# Tuning a minibinder against a DUF7662 protein

A phenylalanine sits in a loop of our target, a DUF7662 domain-containing protein from Alphaproteobacteria, with glycines beside it and charged side chains nearby. A 71-residue minibinder lays two helices across this patch.

Target sequence: MSKYDPLRRFLRRRGTKDVLLTFNEIERIIGGFLPKAAEAPGWWSNTQSPERNRIQSAAWLDAGYHAEPCKERERIRFRQNIDPK

Starting binder: SQRERDLAFARRMADAIRRAIESDSPEASYLIRRGKDALRSMPPSPEVEERMQELIRLDEENQRRLRERAQ

In silico complex, binder last:
Amino acid sequence: MSKYDPLRRFLRRRGTKDVLLTFNEIERIIGGFLPKAAEAPGWWSNTQSPERNRIQSAAWLDAGYHAEPCKERERIRFRQNIDPK
Amino acid sequence: SQRERDLAFARRMADAIRRAIESDSPEASYLIRRGKDALRSMPPSPEVEERMQELIRLDEENQRRLRERAQ
């Protein structure tokens, strides 16, 4: 299980179109620190590839969300994928 | 309770920071900043303030260790 699995579960339970979380809130959800790399917007990329094994994005993508770093520091907006069946 | 969960998380953070300093982790300074930010986001209380003072002391210890290793 990934250290980010609690974030996946949290987002699935919320189930709303738009979830706004600060780094502090995310850290409380996962029960640990975000890495220093999370300060870079690219760390929150929604693109996955076999060459880039991003376990963090698997969590929010598996929950049905895309991450969008806000203009404000240390704040991430999670939006549900808007293409329903 | 929420207060009990916050204080338990704060204790876990301080323990992780102490371990990072003891292991000469290059991320210790970053983790200290994250820990201070987390404490600032909690409702004020004597317990939160005491934990903040502990992080300030750990920050000072970390800075001394970094200076000593630089020569």
């Amino acid at each position: 299980m990934s250290k980010y699995d609690p974030l996946r579960r949290f987002l699935r339970r919320r189930g709303t179109k738009d979830v706004l979380l600060t780094f502090n809130e995310i850290e409380r959800i996962i029960g640990g620190f975000l890495p220093k790399a999370a300060e870079a917007p690219g760390w929150w990329s929604n693109t996955q590839s076999p060459e880039r094994n991003r376990i963090q994005s698997a969590a929010w993508l598996d929950a049905g969300y895309h991450a969008e770093p806000c203009k404000e520091r240390e704040r991430i907006r999670f939006r549900q994928n808007i293409d329903p069946k | 309770s929420q207060r009990e969960r916050d204080l338990a998380f704060a204790r876990r953070m301080a323990d992780a920071i102490r371990r990072a300093i003891e292991s000469d982790s290059p991320e210790a300074s970053y983790l200290i900043r994250r820990g201070k930010d987390a404490l600032r986001s909690m409702p004020p209380s004597p317990e939160v303030e005491e934990r903040m003072q502990e992080l300030i002391r750990l920050d000072e210890e970390n800075q001394r260790r970094l200076r000593e290793r630089a020569q």

Nothing here has been assayed: every structure and every effect on binding is a model's prediction.

That phenylalanine is target Phe33, and at the start it meets binder Met13, Ala16 and Ile17 from helix 1, and Leu31 and Arg34 from helix 2. A script picks the mutations, applying them each time to the best design so far.

## p.Leu7Glu

Binder Leu7 lies in helix 1 and has no lasting contact with the target. So here's the deal with p.Leu7Glu: it is predicted to bind better, and it carries forward. The glutamate makes no lasting contact either, so the contacts don't explain the gain.

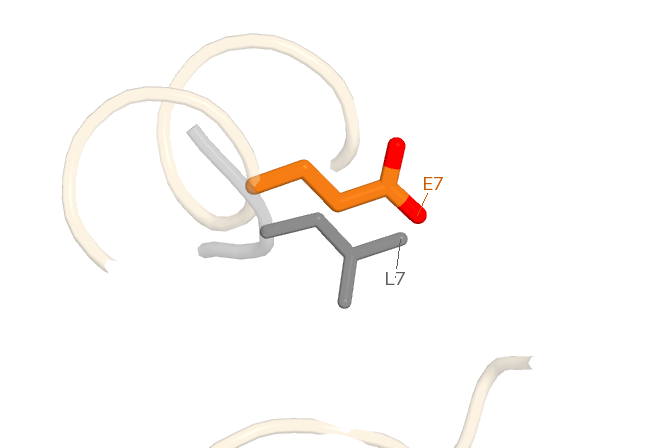
The p.Leu7Glu site, with the old side chain gray and the new one orange; target residues, blue in close-ups, are too distant to appear here. In every panel, a dashed line is a polar contact in that particular model; the text follows the consensus of the predictions, so the two can differ.

## p.Phe9Glu + p.Glu27Trp

In helix 1, binder Phe9 rests against target Glu27, Arg28 and Gly31. The binder's own Glu27, in helix 2, lies against target Lys36.

Our model estimates that the pair sharply diminishes binding, and it is dropped. The binder can no longer be placed reliably. A new negative charge beside target Glu27 may be responsible, but so may the bulky tryptophan.

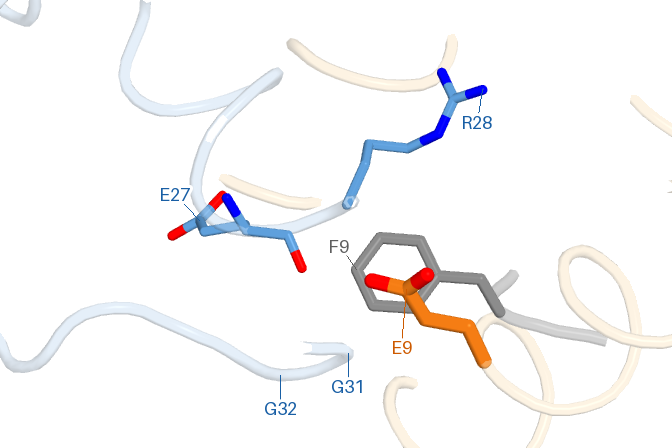
p.Phe9Glu laid onto the earlier design's pose, with target Glu27, Arg28, Gly31 and Gly32.

## p.Ala38Leu

Binder Ala38, in helix 2, just grazes target Asn24. Carrying p.Ala38Leu, the binder is predicted to be weaker than the best design so far, so alanine stays.

Leucine presses against target Asn24 and Arg28. The added contact brings no benefit, perhaps because a greasy side chain is a poor partner for these polar residues.

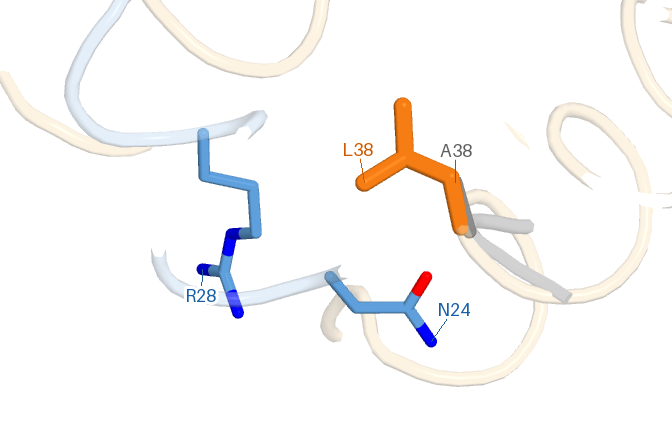
p.Ala38Leu beside target Asn24 and Arg28.

## p.Ile17Val

Binder Ile17 is part of the helix 1 surface that cradles target Phe33. For p.Ile17Val, predicted binding improves on the best design so far, and the mutation joins Glu7.

Valine, one carbon smaller, still touches the ring. It may fit more comfortably, though the unchanged contact leaves the reason open.

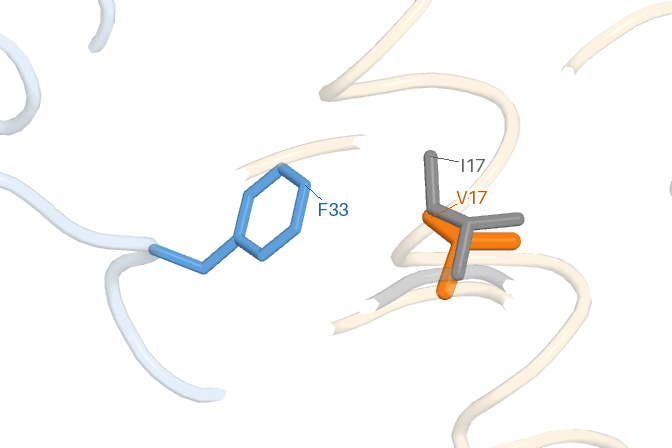
p.Ile17Val beside target Phe33.

## p.Glu27Leu

Binder Glu27, which leans on target Lys36, now changes alone. When introduced into this binder, p.Glu27Leu is predicted to impair binding severely, and it is discarded.

Leucine hardly reaches the lysine. Binder Val17 also loses target Phe33, while binder Phe9 picks up target Gly32. Glutamate's negative charge plausibly suits the lysine and helps keep the helices seated.

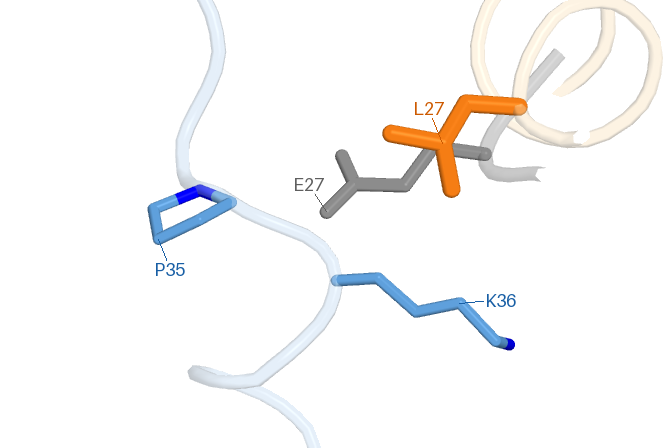
p.Glu27Leu with target Pro35 and Lys36.

## p.Arg12Phe

In the best design so far, binder Arg12 reaches from helix 1 to hydrogen-bond with the backbone of target Gly31. Here's the deal with p.Arg12Phe: modelled binding is worse, so arginine remains.

The new ring lies against target Gly32 but cannot donate that hydrogen bond, and binder Val17 slips off target Phe33. The new packing apparently fails to repay those losses.

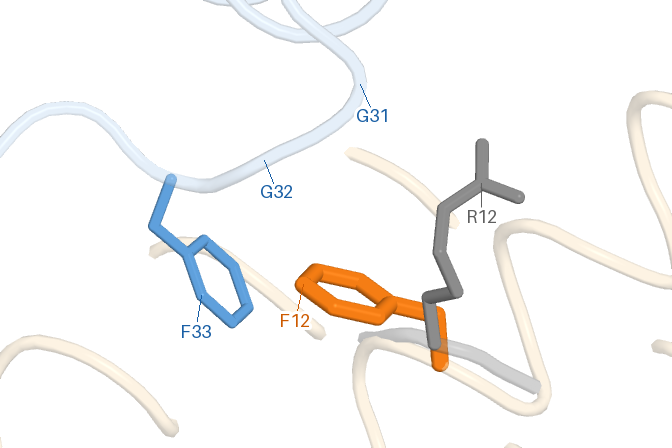
p.Arg12Phe with target Gly31, Gly32 and Phe33.

## p.Leu31Ser

Binder Leu31 meets target Phe33 from helix 2. Our model estimates that p.Leu31Ser greatly diminishes binding, and the mutation is left behind.

Serine still contacts the ring, so the partner is the same. The likely difference is that a small polar side chain covers an aromatic surface much less well than leucine does.

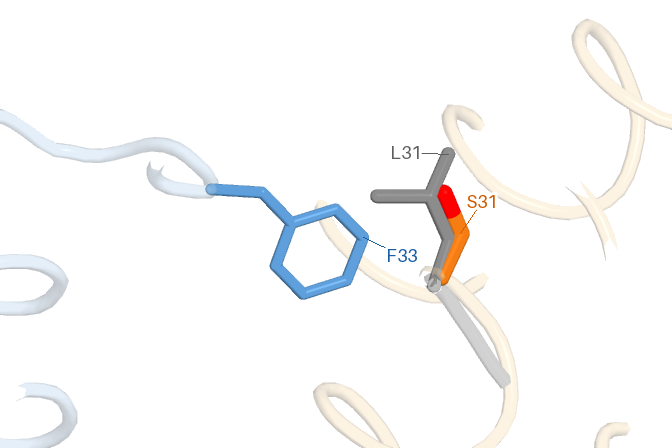
p.Leu31Ser beside target Phe33.

## p.Phe9Leu + p.Ala38Gly

Binder Phe9 spans target Glu27, Arg28 and Gly31, while binder Ala38 brushes target Asn24. Carrying both mutations, the binder is expected to be stronger, and it becomes the best design so far.

Leu9 keeps target Arg28 and Gly31 but gives up target Glu27, and Gly38 still only brushes Asn24. Smaller side chains may let the helices settle more easily, though neither mutation can be credited alone.

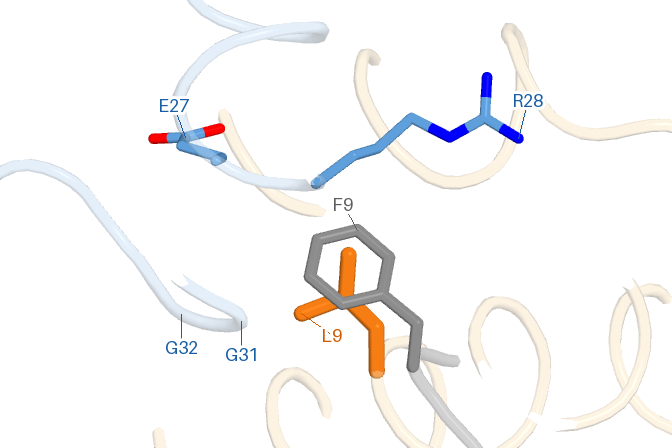
p.Phe9Leu with target Glu27, Arg28, Gly31 and Gly32.

## p.Ser41Ala

Binder Ser41, in helix 2, hydrogen-bonds to target Arg28 in the starting design, but by now only skims Arg28 and Asn24. With p.Ser41Ala, predicted binding persists about unchanged, and serine stays.

Alanine retains a faint touch on target Asn24. The serine hydroxyl seems to contribute little at this edge of the interface.

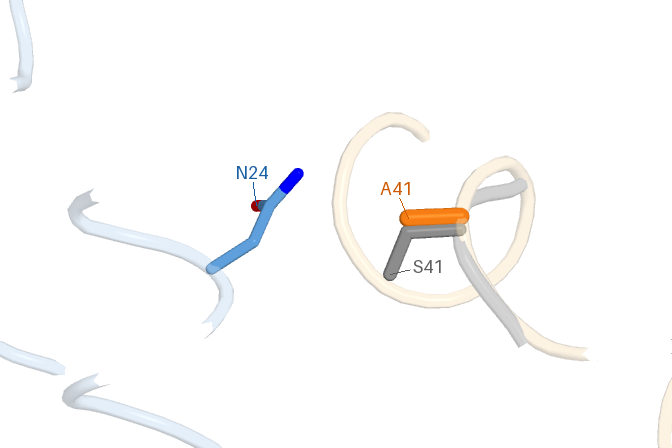
p.Ser41Ala near target Asn24.

## p.Leu31Phe + p.Gly35Asn

Binder Leu31 sits against target Phe33, and Gly35, a turn further along helix 2, scarcely reaches the same ring. Introduced together, these mutations are predicted to impair binding badly, and neither is kept.

Both new side chains contact Phe33. Their combined bulk may crowd the ring, but the design cannot tell us which costs more.

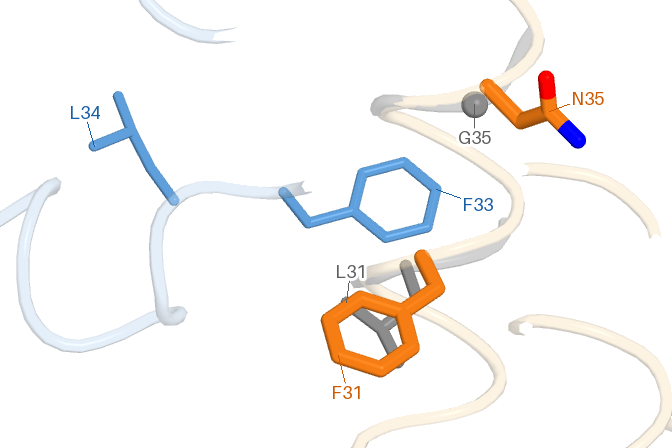
p.Leu31Phe + p.Gly35Asn with target Phe33 and Leu34.

## p.Leu31Val + p.Arg33Leu

While binder Leu31 covers target Phe33, its helix 2 neighbor Arg33 forms salt bridges with target Glu39 and Glu74, close to the like charge of target Arg73.

The deal with this pair is far worse predicted binding, and it is set aside. The model finds no dependable arrangement for the complex. Thinner cover for the ring and the loss of a positive charge are both plausible causes.

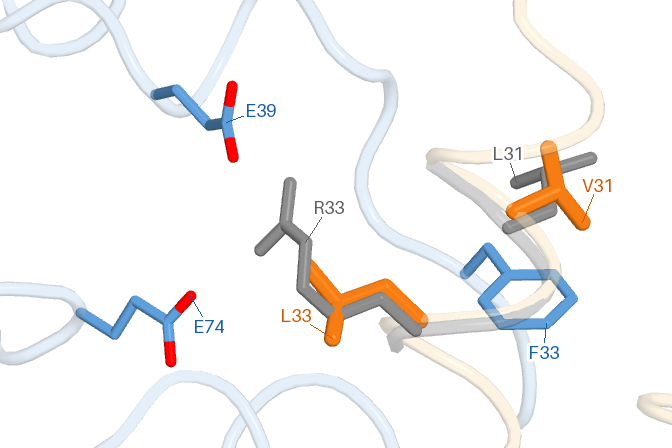
p.Leu31Val + p.Arg33Leu laid onto the earlier design's pose, with target Phe33, Glu39 and Glu74.

## p.Asp6Glu

Binder Asp6, early in helix 1, makes a salt bridge with target Arg28. Our model estimates that p.Asp6Glu leaves binding about the same, so aspartate is retained.

Glutamate preserves the bridge, and binder Ser41 regains its hydrogen bond to Arg28. Either acid appears able to reach this flexible arginine.

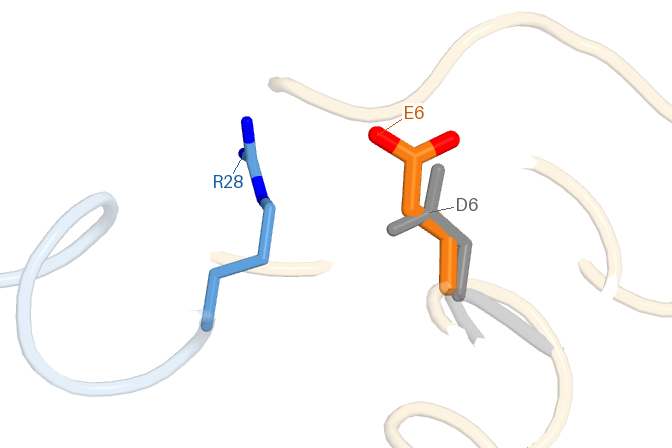
p.Asp6Glu beside target Arg28.

## p.Tyr30Arg

From helix 2, binder Tyr30 hydrogen-bonds to the backbone of target Leu34 and Pro35 and nestles against Pro35, Lys36 and Glu39. Carrying p.Tyr30Arg, the binder is predicted to be weaker, and tyrosine keeps its place.

Arginine touches target Lys36 and forms a salt bridge with Glu39. Elsewhere, binder Leu9 gains contact with target Gly32, and binder Arg34 adds packing against target Glu74. These additions probably cannot replace tyrosine's backbone hydrogen bonds and its ring's fit against the proline.

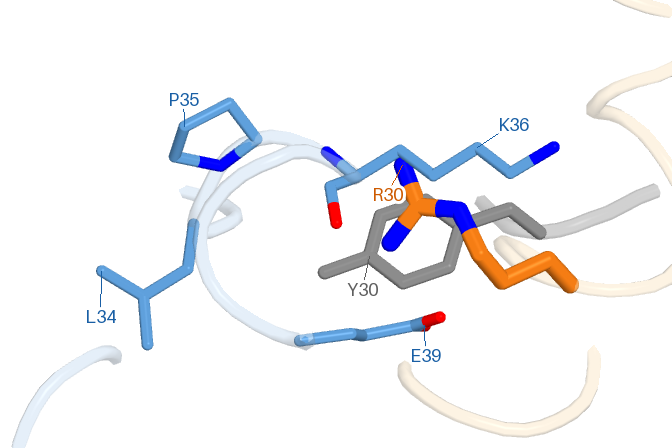
p.Tyr30Arg with target Leu34, Pro35, Lys36 and Glu39.

## p.Arg34Lys

Binder Arg34, in helix 2, lies against target Phe23 and Phe33, hydrogen-bonds to Asn24, and forms salt bridges with target Glu27 and Glu74. For p.Arg34Lys, computed binding deteriorates steeply, and the mutation is rejected.

Lysine keeps the salt bridges and Phe33 but loses Phe23 and Asn24. Binder Tyr30 also loses its backbone hydrogen bonds, and binder Met13 leaves target Glu27. New contacts from binder Leu9 to target Gly32 and binder Ser41 to target Asn24 don't compensate. Charge alone seems insufficient: arginine's flat tip can bond in several directions, which may hold the surrounding interface in register.

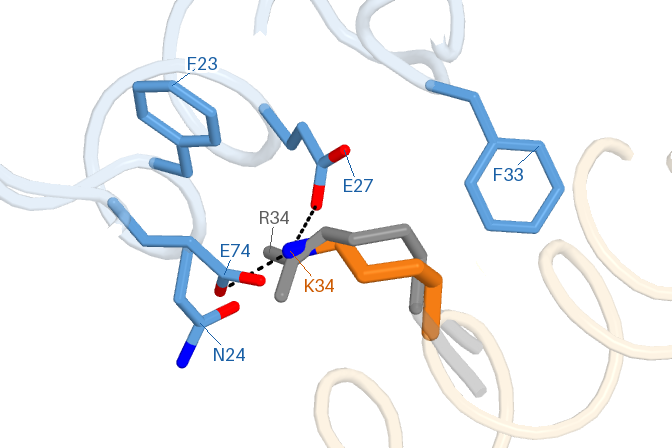
p.Arg34Lys with target Phe23, Asn24, Glu27, Phe33 and Glu74.

## p.Arg33Asn

Binder Arg33 pairs with target Glu39 and Glu74 while sitting near target Arg73. When introduced into this binder, p.Arg33Asn impairs modelled binding, and it is not adopted.

The short, neutral asparagine has no stable contact with the target. This suggests that arginine's salt bridges outweigh any repulsion from Arg73.

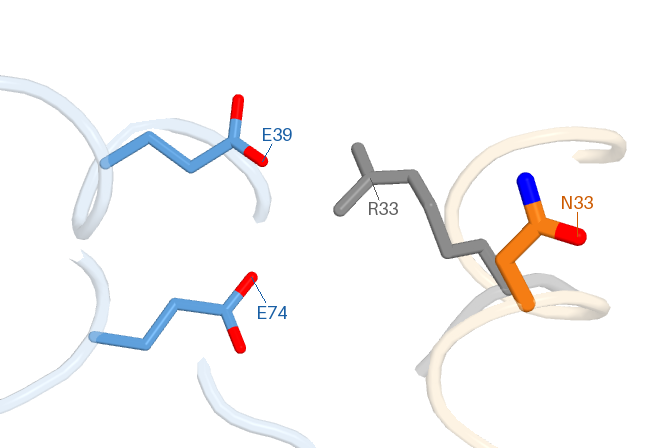
p.Arg33Asn with target Glu39 and Glu74.

## p.Leu9Ile + p.Arg34Tyr

Binder Leu9 touches target Arg28 and Gly31, and binder Arg34 links target Phe23, Asn24, Glu27, Phe33 and Glu74. Here's the deal with this design: it is predicted to bind far worse, and it goes no further.

No trustworthy pose emerges. Given the lysine result, losing Arg34 is the likelier cause, although the branched isoleucine could contribute too.

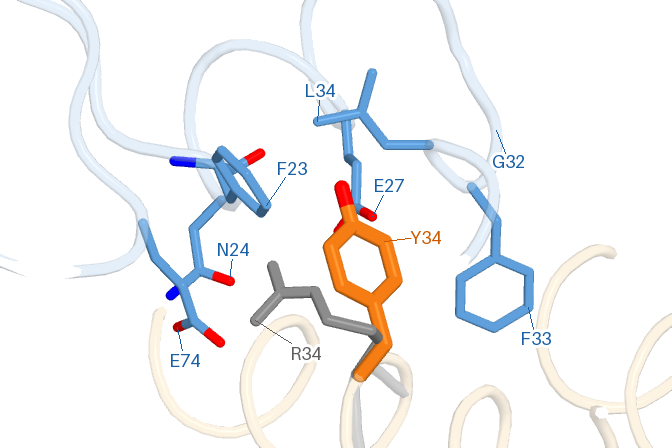
p.Arg34Tyr laid onto the earlier design's pose, with target residues including Phe23, Asn24, Glu27, Phe33 and Glu74.

## p.Asp37Arg + p.Gly38Phe

In helix 2, binder Asp37 sits near the like charge of target Glu74, and binder Gly38 grazes target Asn24. Our model estimates that the pair leaves binding essentially unchanged, so it is not carried forward.

Arg37 rests against target Glu74 and forms a salt bridge with it, while Phe38 covers target Asn24, Glu27 and Arg28. Binder Met13 and Ser41 gain packing against target Gly32 and Asn24 respectively, but binder Arg34 loses target Phe23. A helpful charge swap may be offset by bulk at position 38, though neither mutation is tested alone.

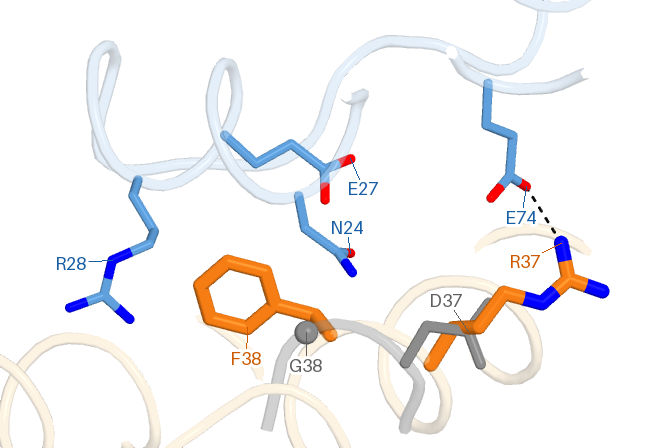
p.Asp37Arg + p.Gly38Phe with target Asn24, Glu27, Arg28 and Glu74.

## p.Leu7Glu + p.Phe9Leu + p.Ile17Val + p.Ala38Gly

The best design overall carries these four mutations. It is predicted to bind far better than the starting binder, and its interface is modelled with confidence.

Final binder: SQRERDEALARRMADAVRRAIESDSPEASYLIRRGKDGLRSMPPSPEVEERMQELIRLDEENQRRLRERAQ

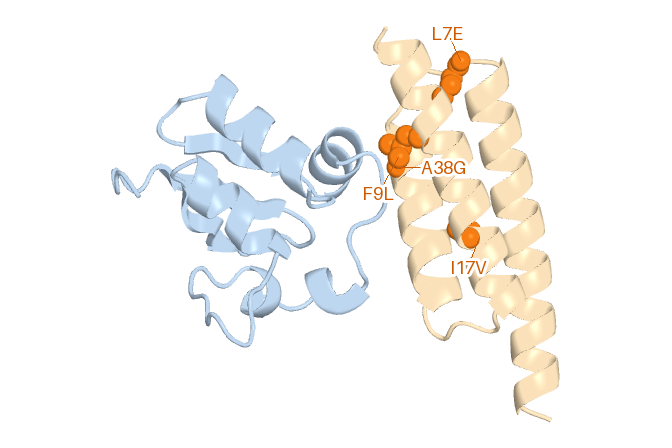
The whole final complex, with the target pale blue, the binder pale orange, and side chains that differ from the start as orange spheres.

## What this target wants from a binder

The predictions favor a snug hydrophobic cradle for target Phe33, built from binder Met13, Ala16, Val17 and Leu31. Valine beats isoleucine at position 17. Every design that replaces Leu31 fares far worse, although only serine is tested alone.

Around that cradle, they favor specific polar partners. Binder position 34 needs arginine, with even lysine a poor substitute. Binder Tyr30 and Arg12 supply hydrogen bonds to the target loop's backbone, and Arg33 answers target Glu39 and Glu74. Binder Glu27 suits target Lys36, and either acid at binder position 6 serves target Arg28.

Toward the edge, the predictions favor binder Leu9 and Gly38 as a pair, and accept serine or alanine at position 41. They argue against trading the polar partners for greasy side chains, and against adding bulk simply to gain contact: several designs here touch the target in new places with no gain in predicted binding.